The target was the putative regulatory protein J6B51_00235 from Clostridia.

Target sequence: MKLVNIGYGNSIAENRIVAVVSPDSSPVKRIISDAKEKGLLIDATYGRKTKSVIVTDSTHVVLSAVSPETISGRVNENIGE

Starting antibody Fv, with its heavy (H:) and light (L:) chains each numbered sequentially: VH: QVQLQQSGAELVRPGTSVKISCKASGYTFTDHNMGWVKQRPGHGLEWIGDIYPKYGKTNYNEKFKGKATLTADTSSSTAYMQLSSLTSEDSAVYFCATEIDDDDYWGQGTTLTVSS VL: DIQMTQSSSSFSVSLGDRTTITCKASEDIHNDLAWFQQKPGNAPRLLISGASTLQTGVPSRFSGSGSGKDYTLSITSLQTEDVATYYCQQTESDIFTFGGGTKLEIK

Modelled complex:
């Protein structure tokens, strides 16, 4: 299993990622709020601006302060554990 | 209206410590990182570190580990930076800053003079 | 740490001219780049975030571009109020870093 760094020493399993998107649209903002209401939101930003919303195949939604481009680059390069 | 009000200028002797405050108002203090930036006269900006007040989680630039200690008091909405073992190289203007909804907000700066 | 280099520490430019300020990162920062303006006696002011997103209230003569390691701040039709020092900052890593700054002066 390969892990992808999403900031602050946190990692996510590469093979459980469905989408990595910007938080800037109304549909994505609704995904965040719905996940929070259901107890499925994982906030890994530690108070920094959310740059990525990561949708997982377990329906958990992970917030990261790392940009979608950076996460995608790490996935494509298979960078570190 | 978001405001960051820093404590006043400090004149201190080498080898002592100083604690600079940054009082926040106009937003939910615990929801946003508070960052600290150093600027020496004629030099650029250096990011010192930040703190997430909700959990007290700190990040430090390695250069400032052992020099700076960041804390936050959520009951008073005030962030603090303590600088220890002061030398003339610590003489600078220090800023607190935060980002809220894609806008930056900065304190007015605190001038620290370390004089022998 | 990601090092940020602004190769010019200062230049003099004429009013109304176009000028560019460059910033180079030591590794790919994936457009996690901000530009700040600072005038003497003041705190820095955010001009551009995400390499190219202009902040509210910033004149449209400012623009940002670049990708990977190489980023540029452009100012068209330079005005007297644009006399300042400009800093880039990367926000890609958990440890933010600034460039050394570029001071603009009017001839």

All structures and binding effects were computed rather than measured, and may be mistaken.

The first trial, L:D94S, replaced a CDR-L3 aspartate that lay against target Y8, hydrogen-bonded to its backbone, and bonded to target R48 through its own backbone. The mutant was predicted to bind less avidly than the reference, the best design so far. Serine could not be placed reliably, so the cause remained uncertain.

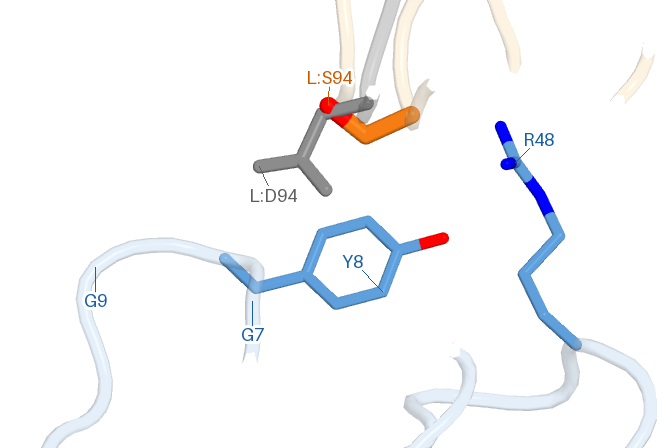
L:D94S, with the old side chain in gray, the new one in orange, and target G7, Y8, G9 and R48 in blue. The close-ups each come from a single predicted structure, whose polar contacts are dashed; a bond that most other predictions lack is treated as absent in the text.

L:N31L changed a CDR-L1 residue with no consistent target contact. The edit tended to leave predicted binding alone. Leucine only grazed target E69, probably too lightly to matter.

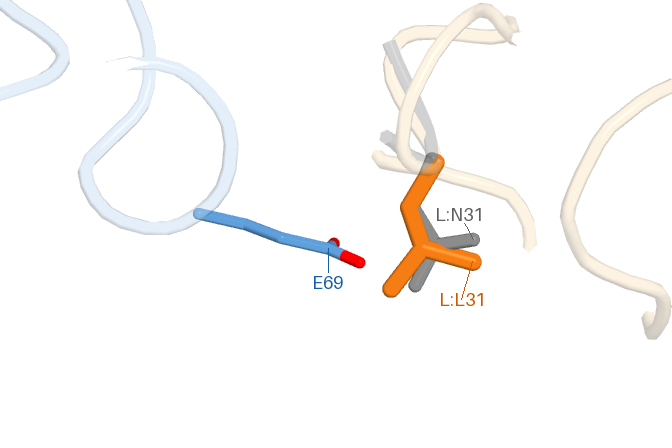
L:N31L beside target E69.

H:K57Y replaced a CDR-H2 lysine that rested on target Y46. All told, the variant was modelled to bind no differently. Tyrosine reached both target Y8 and Y46, and L:D32 settled against target K51, but H:N33 lost its hydrogen bond to the target Y46 backbone. These changes may have cancelled out.

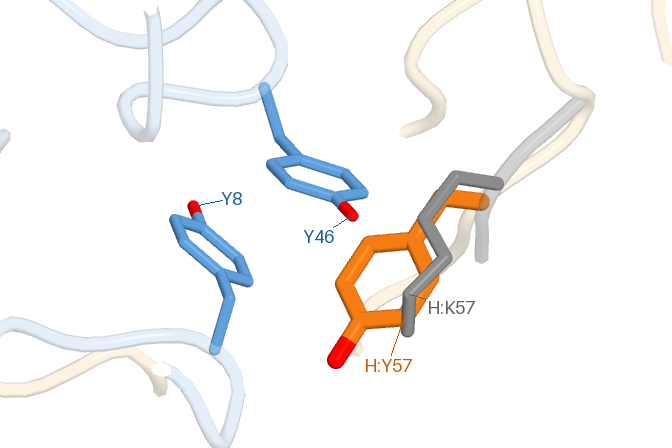
H:K57Y with target Y8 and Y46.

L:S93W enlarged a CDR-L3 serine that brushed target R48. The prediction was essentially no change from the reference. Tryptophan lay against target R74, a gain perhaps offset by L:H30 no longer resting on target T70.

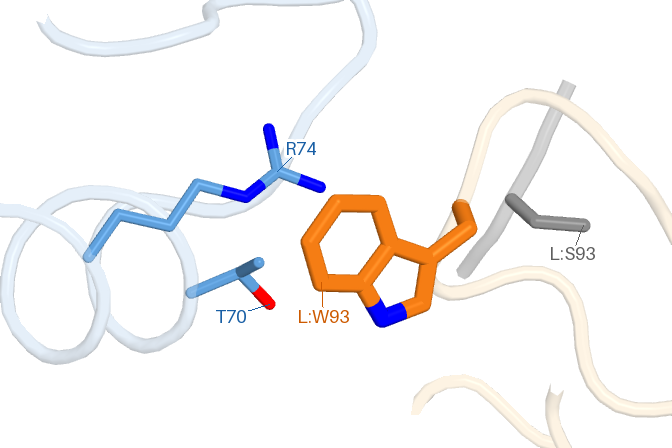
L:S93W with target T70 and R74.

L:E92V removed a CDR-L3 glutamate that leaned on target T70 and hydrogen-bonded to it. The mutant was expected to bind more avidly and became the reference. Valine only skimmed target V66 and T70, so the contacts did not explain the gain.

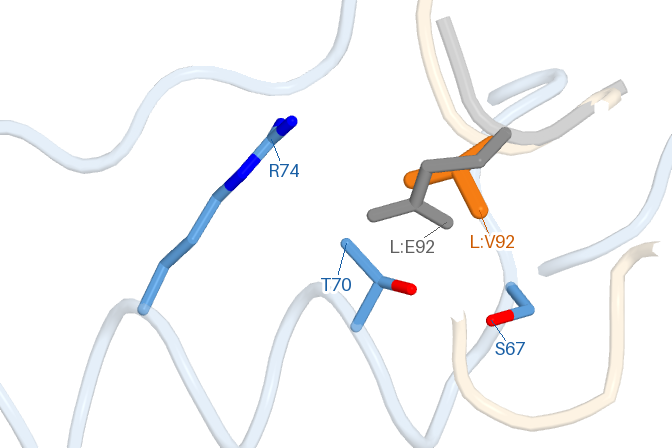
L:E92V with target S67, T70 and R74.

H:Y52W/H:Y55K changed two CDR-H2 tyrosines that sat against target Y46, with H:Y52 also meeting target G47. The pair tended to worsen predicted binding. Tryptophan kept both partners, but lysine found no lasting contact, and H:N33 came away from target R48. Losing an aromatic neighbour of target Y46 was a plausible cause, though neither edit was tried alone.

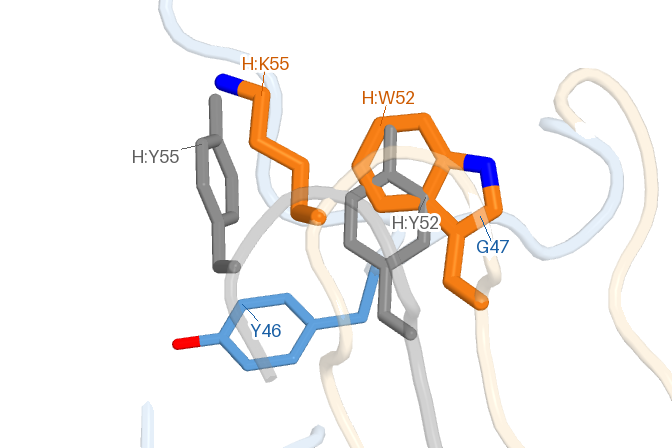
H:Y52W/H:Y55K with target Y46 and G47.

H:N59Q lengthened a CDR-H2 amide lying against target Y8. Overall, the variant was computed to bind much as before. Glutamine kept that contact, and its extra methylene apparently added little.

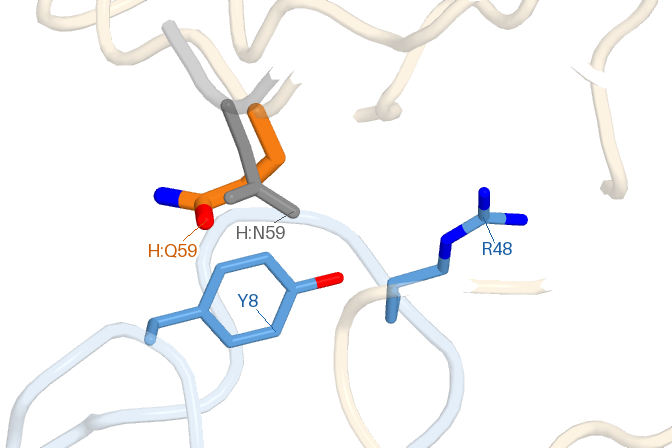
H:N59Q with target Y8 and R48.

L:V92D put an acid in place of the valine that skimmed target V66 and T70. The predicted result was a regression from the reference. Aspartate hydrogen-bonded to target T70, but the L:T91 backbone lost its bond to target K51. A charge held so close to the main chain may have unsettled the loop.

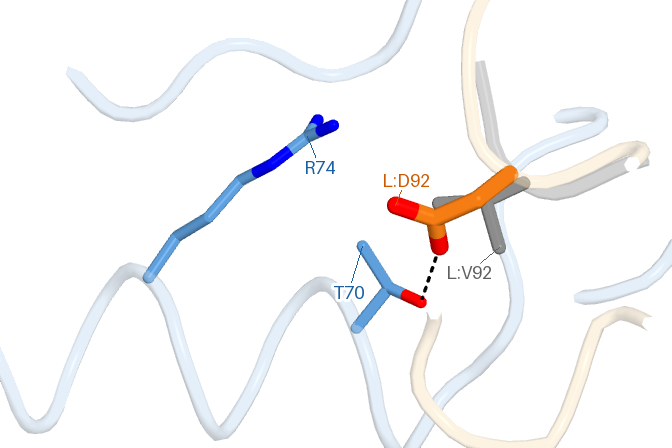
L:V92D with target T70 and R74.

H:D31N/L:D32T removed two acids. H:D31 in CDR-H1 merely brushed target G47, whereas L:D32 in CDR-L1 formed a salt bridge with target K51 and a hydrogen bond with target S67. The mutant was predicted to bind far less avidly. Asparagine still brushed target G47, but threonine made only glancing contact with target K51, S67 and T70. The lost charge pair was the likeliest cause, although the edits were not separated.

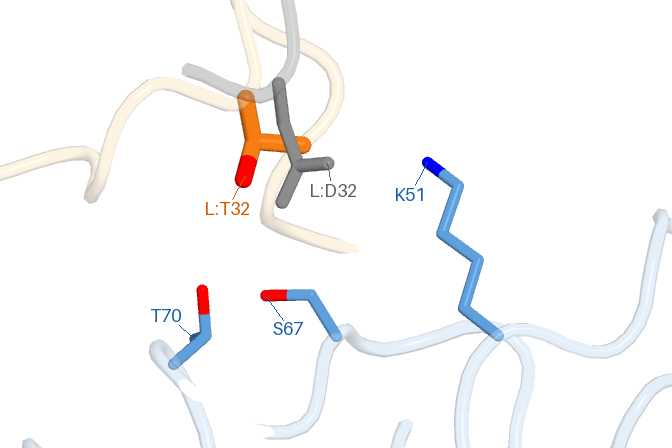
L:D32T with target K51, S67 and T70.

H:E99H replaced a CDR-H3 glutamate in light contact with target K49. This tended to weaken modelled binding. Histidine had no stable target partner. The acid may have attracted the lysine's positive charge, which would not require close packing.

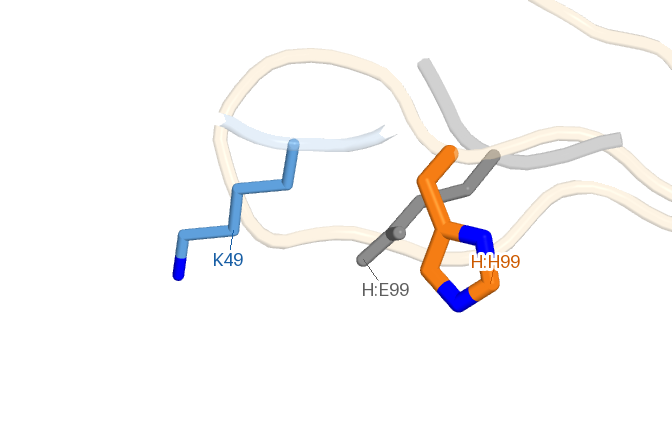
H:E99H with target K49.

H:N33I/L:D94Y altered two hydrogen-bonding residues. H:N33 in CDR-H1 bonded to the backbones of target Y46 and G47 and lay against target G47 and R48, while L:D94 held target Y8 and R48. All told, the variant was expected to bind far more weakly. Isoleucine kept the packing but neither bond. Tyrosine rested on target G7 and Y8 and kept the main-chain bond to target R48, but lost the bond to target Y8. Added bulk apparently could not replace the polar contacts, though neither edit could be singled out.

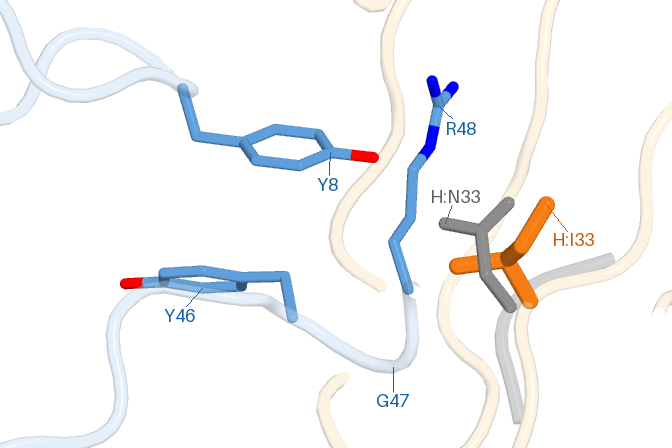
H:N33I with target Y8, Y46, G47 and R48.

H:N33S/H:D101G shortened that same asparagine, beside target Y46, G47 and R48, and removed a CDR-H3 acid with no regular target contact. The prediction was an improvement, and the pair entered the reference. Serine kept only the packing and main-chain bond with target G47, while glycine grazed target K49. Glycine may have relaxed its loop, but the contacts showed neither why the pair helped nor which edit mattered.

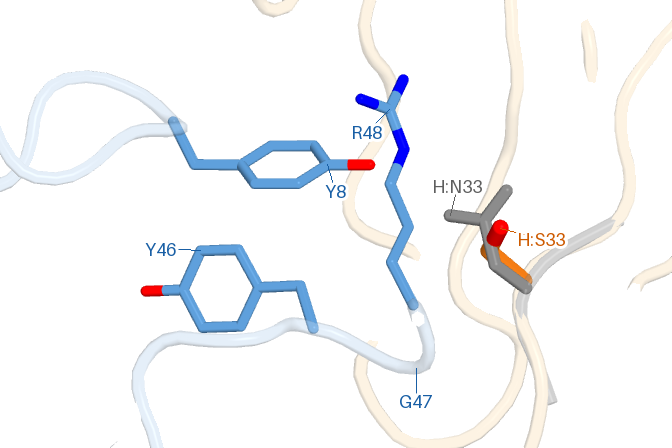
H:N33S with target Y8, Y46, G47 and R48.

L:F96W enlarged the CDR-L3 ring lying against target R48. The mutant was predicted to bind about as well as the reference. Tryptophan met the same arginine, suggesting that either aromatic face sufficed.

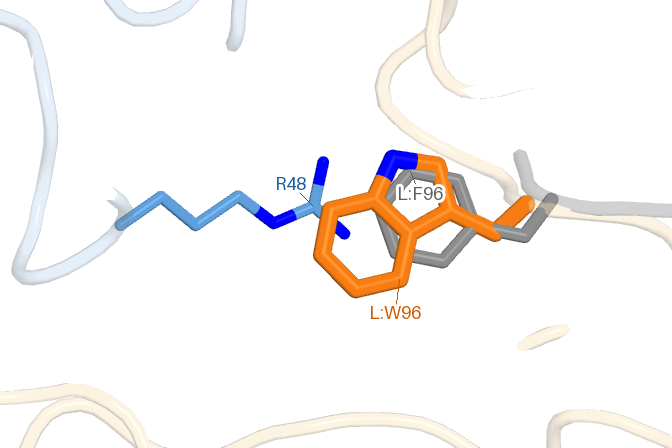
L:F96W with target R48.

L:V92E restored the original glutamate where valine now lightly touched target T70 and R74. The edit tended to leave computed binding alone. Glutamate regained its packing and hydrogen bond with target T70. Valine's earlier advantage may therefore have depended on the rest of the design.

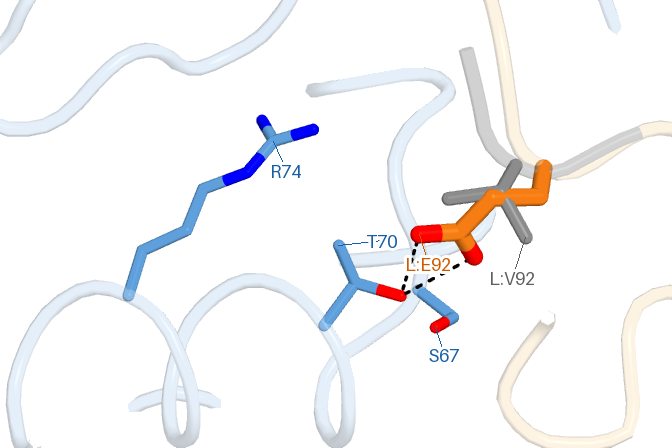
L:V92E with target S67, T70 and R74.

H:S33Y replaced the serine that sat against target G47 and shared a main-chain bond with it. On balance, the variant was modelled to bind no differently. Tyrosine kept the bond and rested on target R48 instead, while L:D94 lost its backbone bond to that arginine, possibly an even trade.

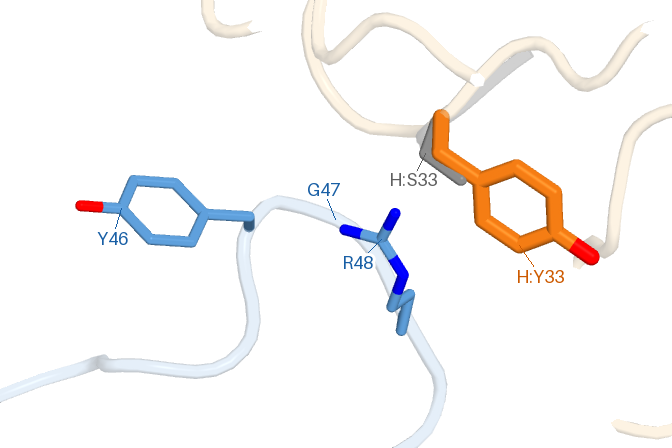
H:S33Y with target Y46, G47 and R48.

L:V92A trimmed the valine at the edge of target T70 and R74. The computed result was no appreciable change from the reference. Alanine just reached target R74, suggesting that valine's extra methyl groups contributed little.

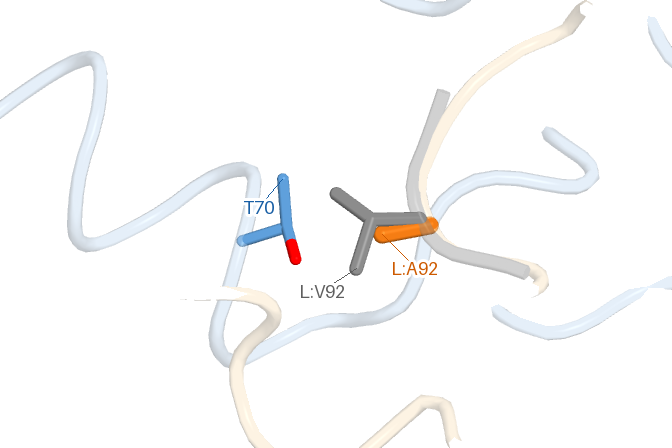
L:V92A with target T70.

H:Y52L replaced the CDR-H2 ring that covered target Y46 and G47. The mutant was expected to bind more avidly and became the reference. Leucine lay against target Y46 alone. H:D50 gained backbone and side-chain hydrogen bonds to that tyrosine, and H:S33 shifted onto it, giving up its contacts with target G47. L:D32 also lost a hydrogen bond to target T70. The smaller leucine probably let target Y46 settle more snugly among the heavy-chain loops.

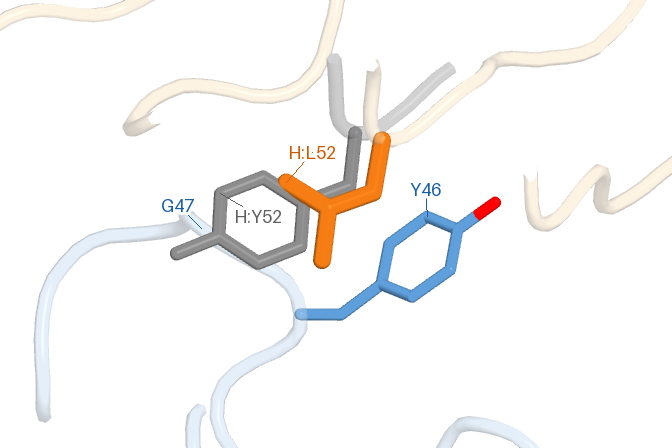
H:Y52L with target Y46 and G47.

The best design overall carried H:N33S/H:Y52L/H:D101G/L:E92V. It was predicted to bind far better than the starting Fv, and its interface was modelled with moderate confidence.

Final sequence: VH: QVQLQQSGAELVRPGTSVKISCKASGYTFTDHSMGWVKQRPGHGLEWIGDILPKYGKTNYNEKFKGKATLTADTSSSTAYMQLSSLTSEDSAVYFCATEIGDDDYWGQGTTLTVSS VL: DIQMTQSSSSFSVSLGDRTTITCKASEDIHNDLAWFQQKPGNAPRLLISGASTLQTGVPSRFSGSGSGKDYTLSITSLQTEDVATYYCQQTVSDIFTFGGGTKLEIK

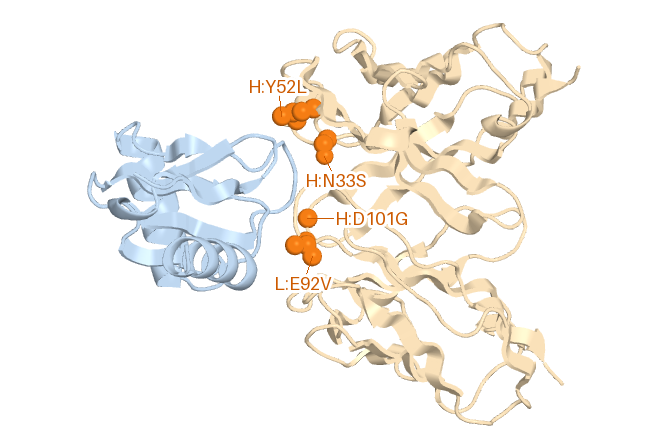
The final complex, with the target in pale blue, the binder in pale orange and the side chains that differ from the start as orange spheres.

The predictions favored acids facing the target's lysines: L:D32 at target K51, and H:E99 and H:D102 at target K49. They also favored enclosing target Y46 with leucine at H:52, a hydrogen-bonding H:D50, and support from H:S33, H:K57 and H:N59. Aspartate at L:94 suited the target Y8 backbone, and either phenylalanine or tryptophan at L:96 suited target R48. Position L:92 ultimately accepted valine, alanine or glutamate, whereas aspartate fared worse when tried.

The changes to avoid, by these predictions, were removing the acids at L:94 and H:99 and, on the evidence of paired edits only, losing L:D32 or H:Y55 or introducing H:I33 or H:W52. Larger aromatic side chains at H:33, H:57, L:93 and L:96 brought no predicted gain.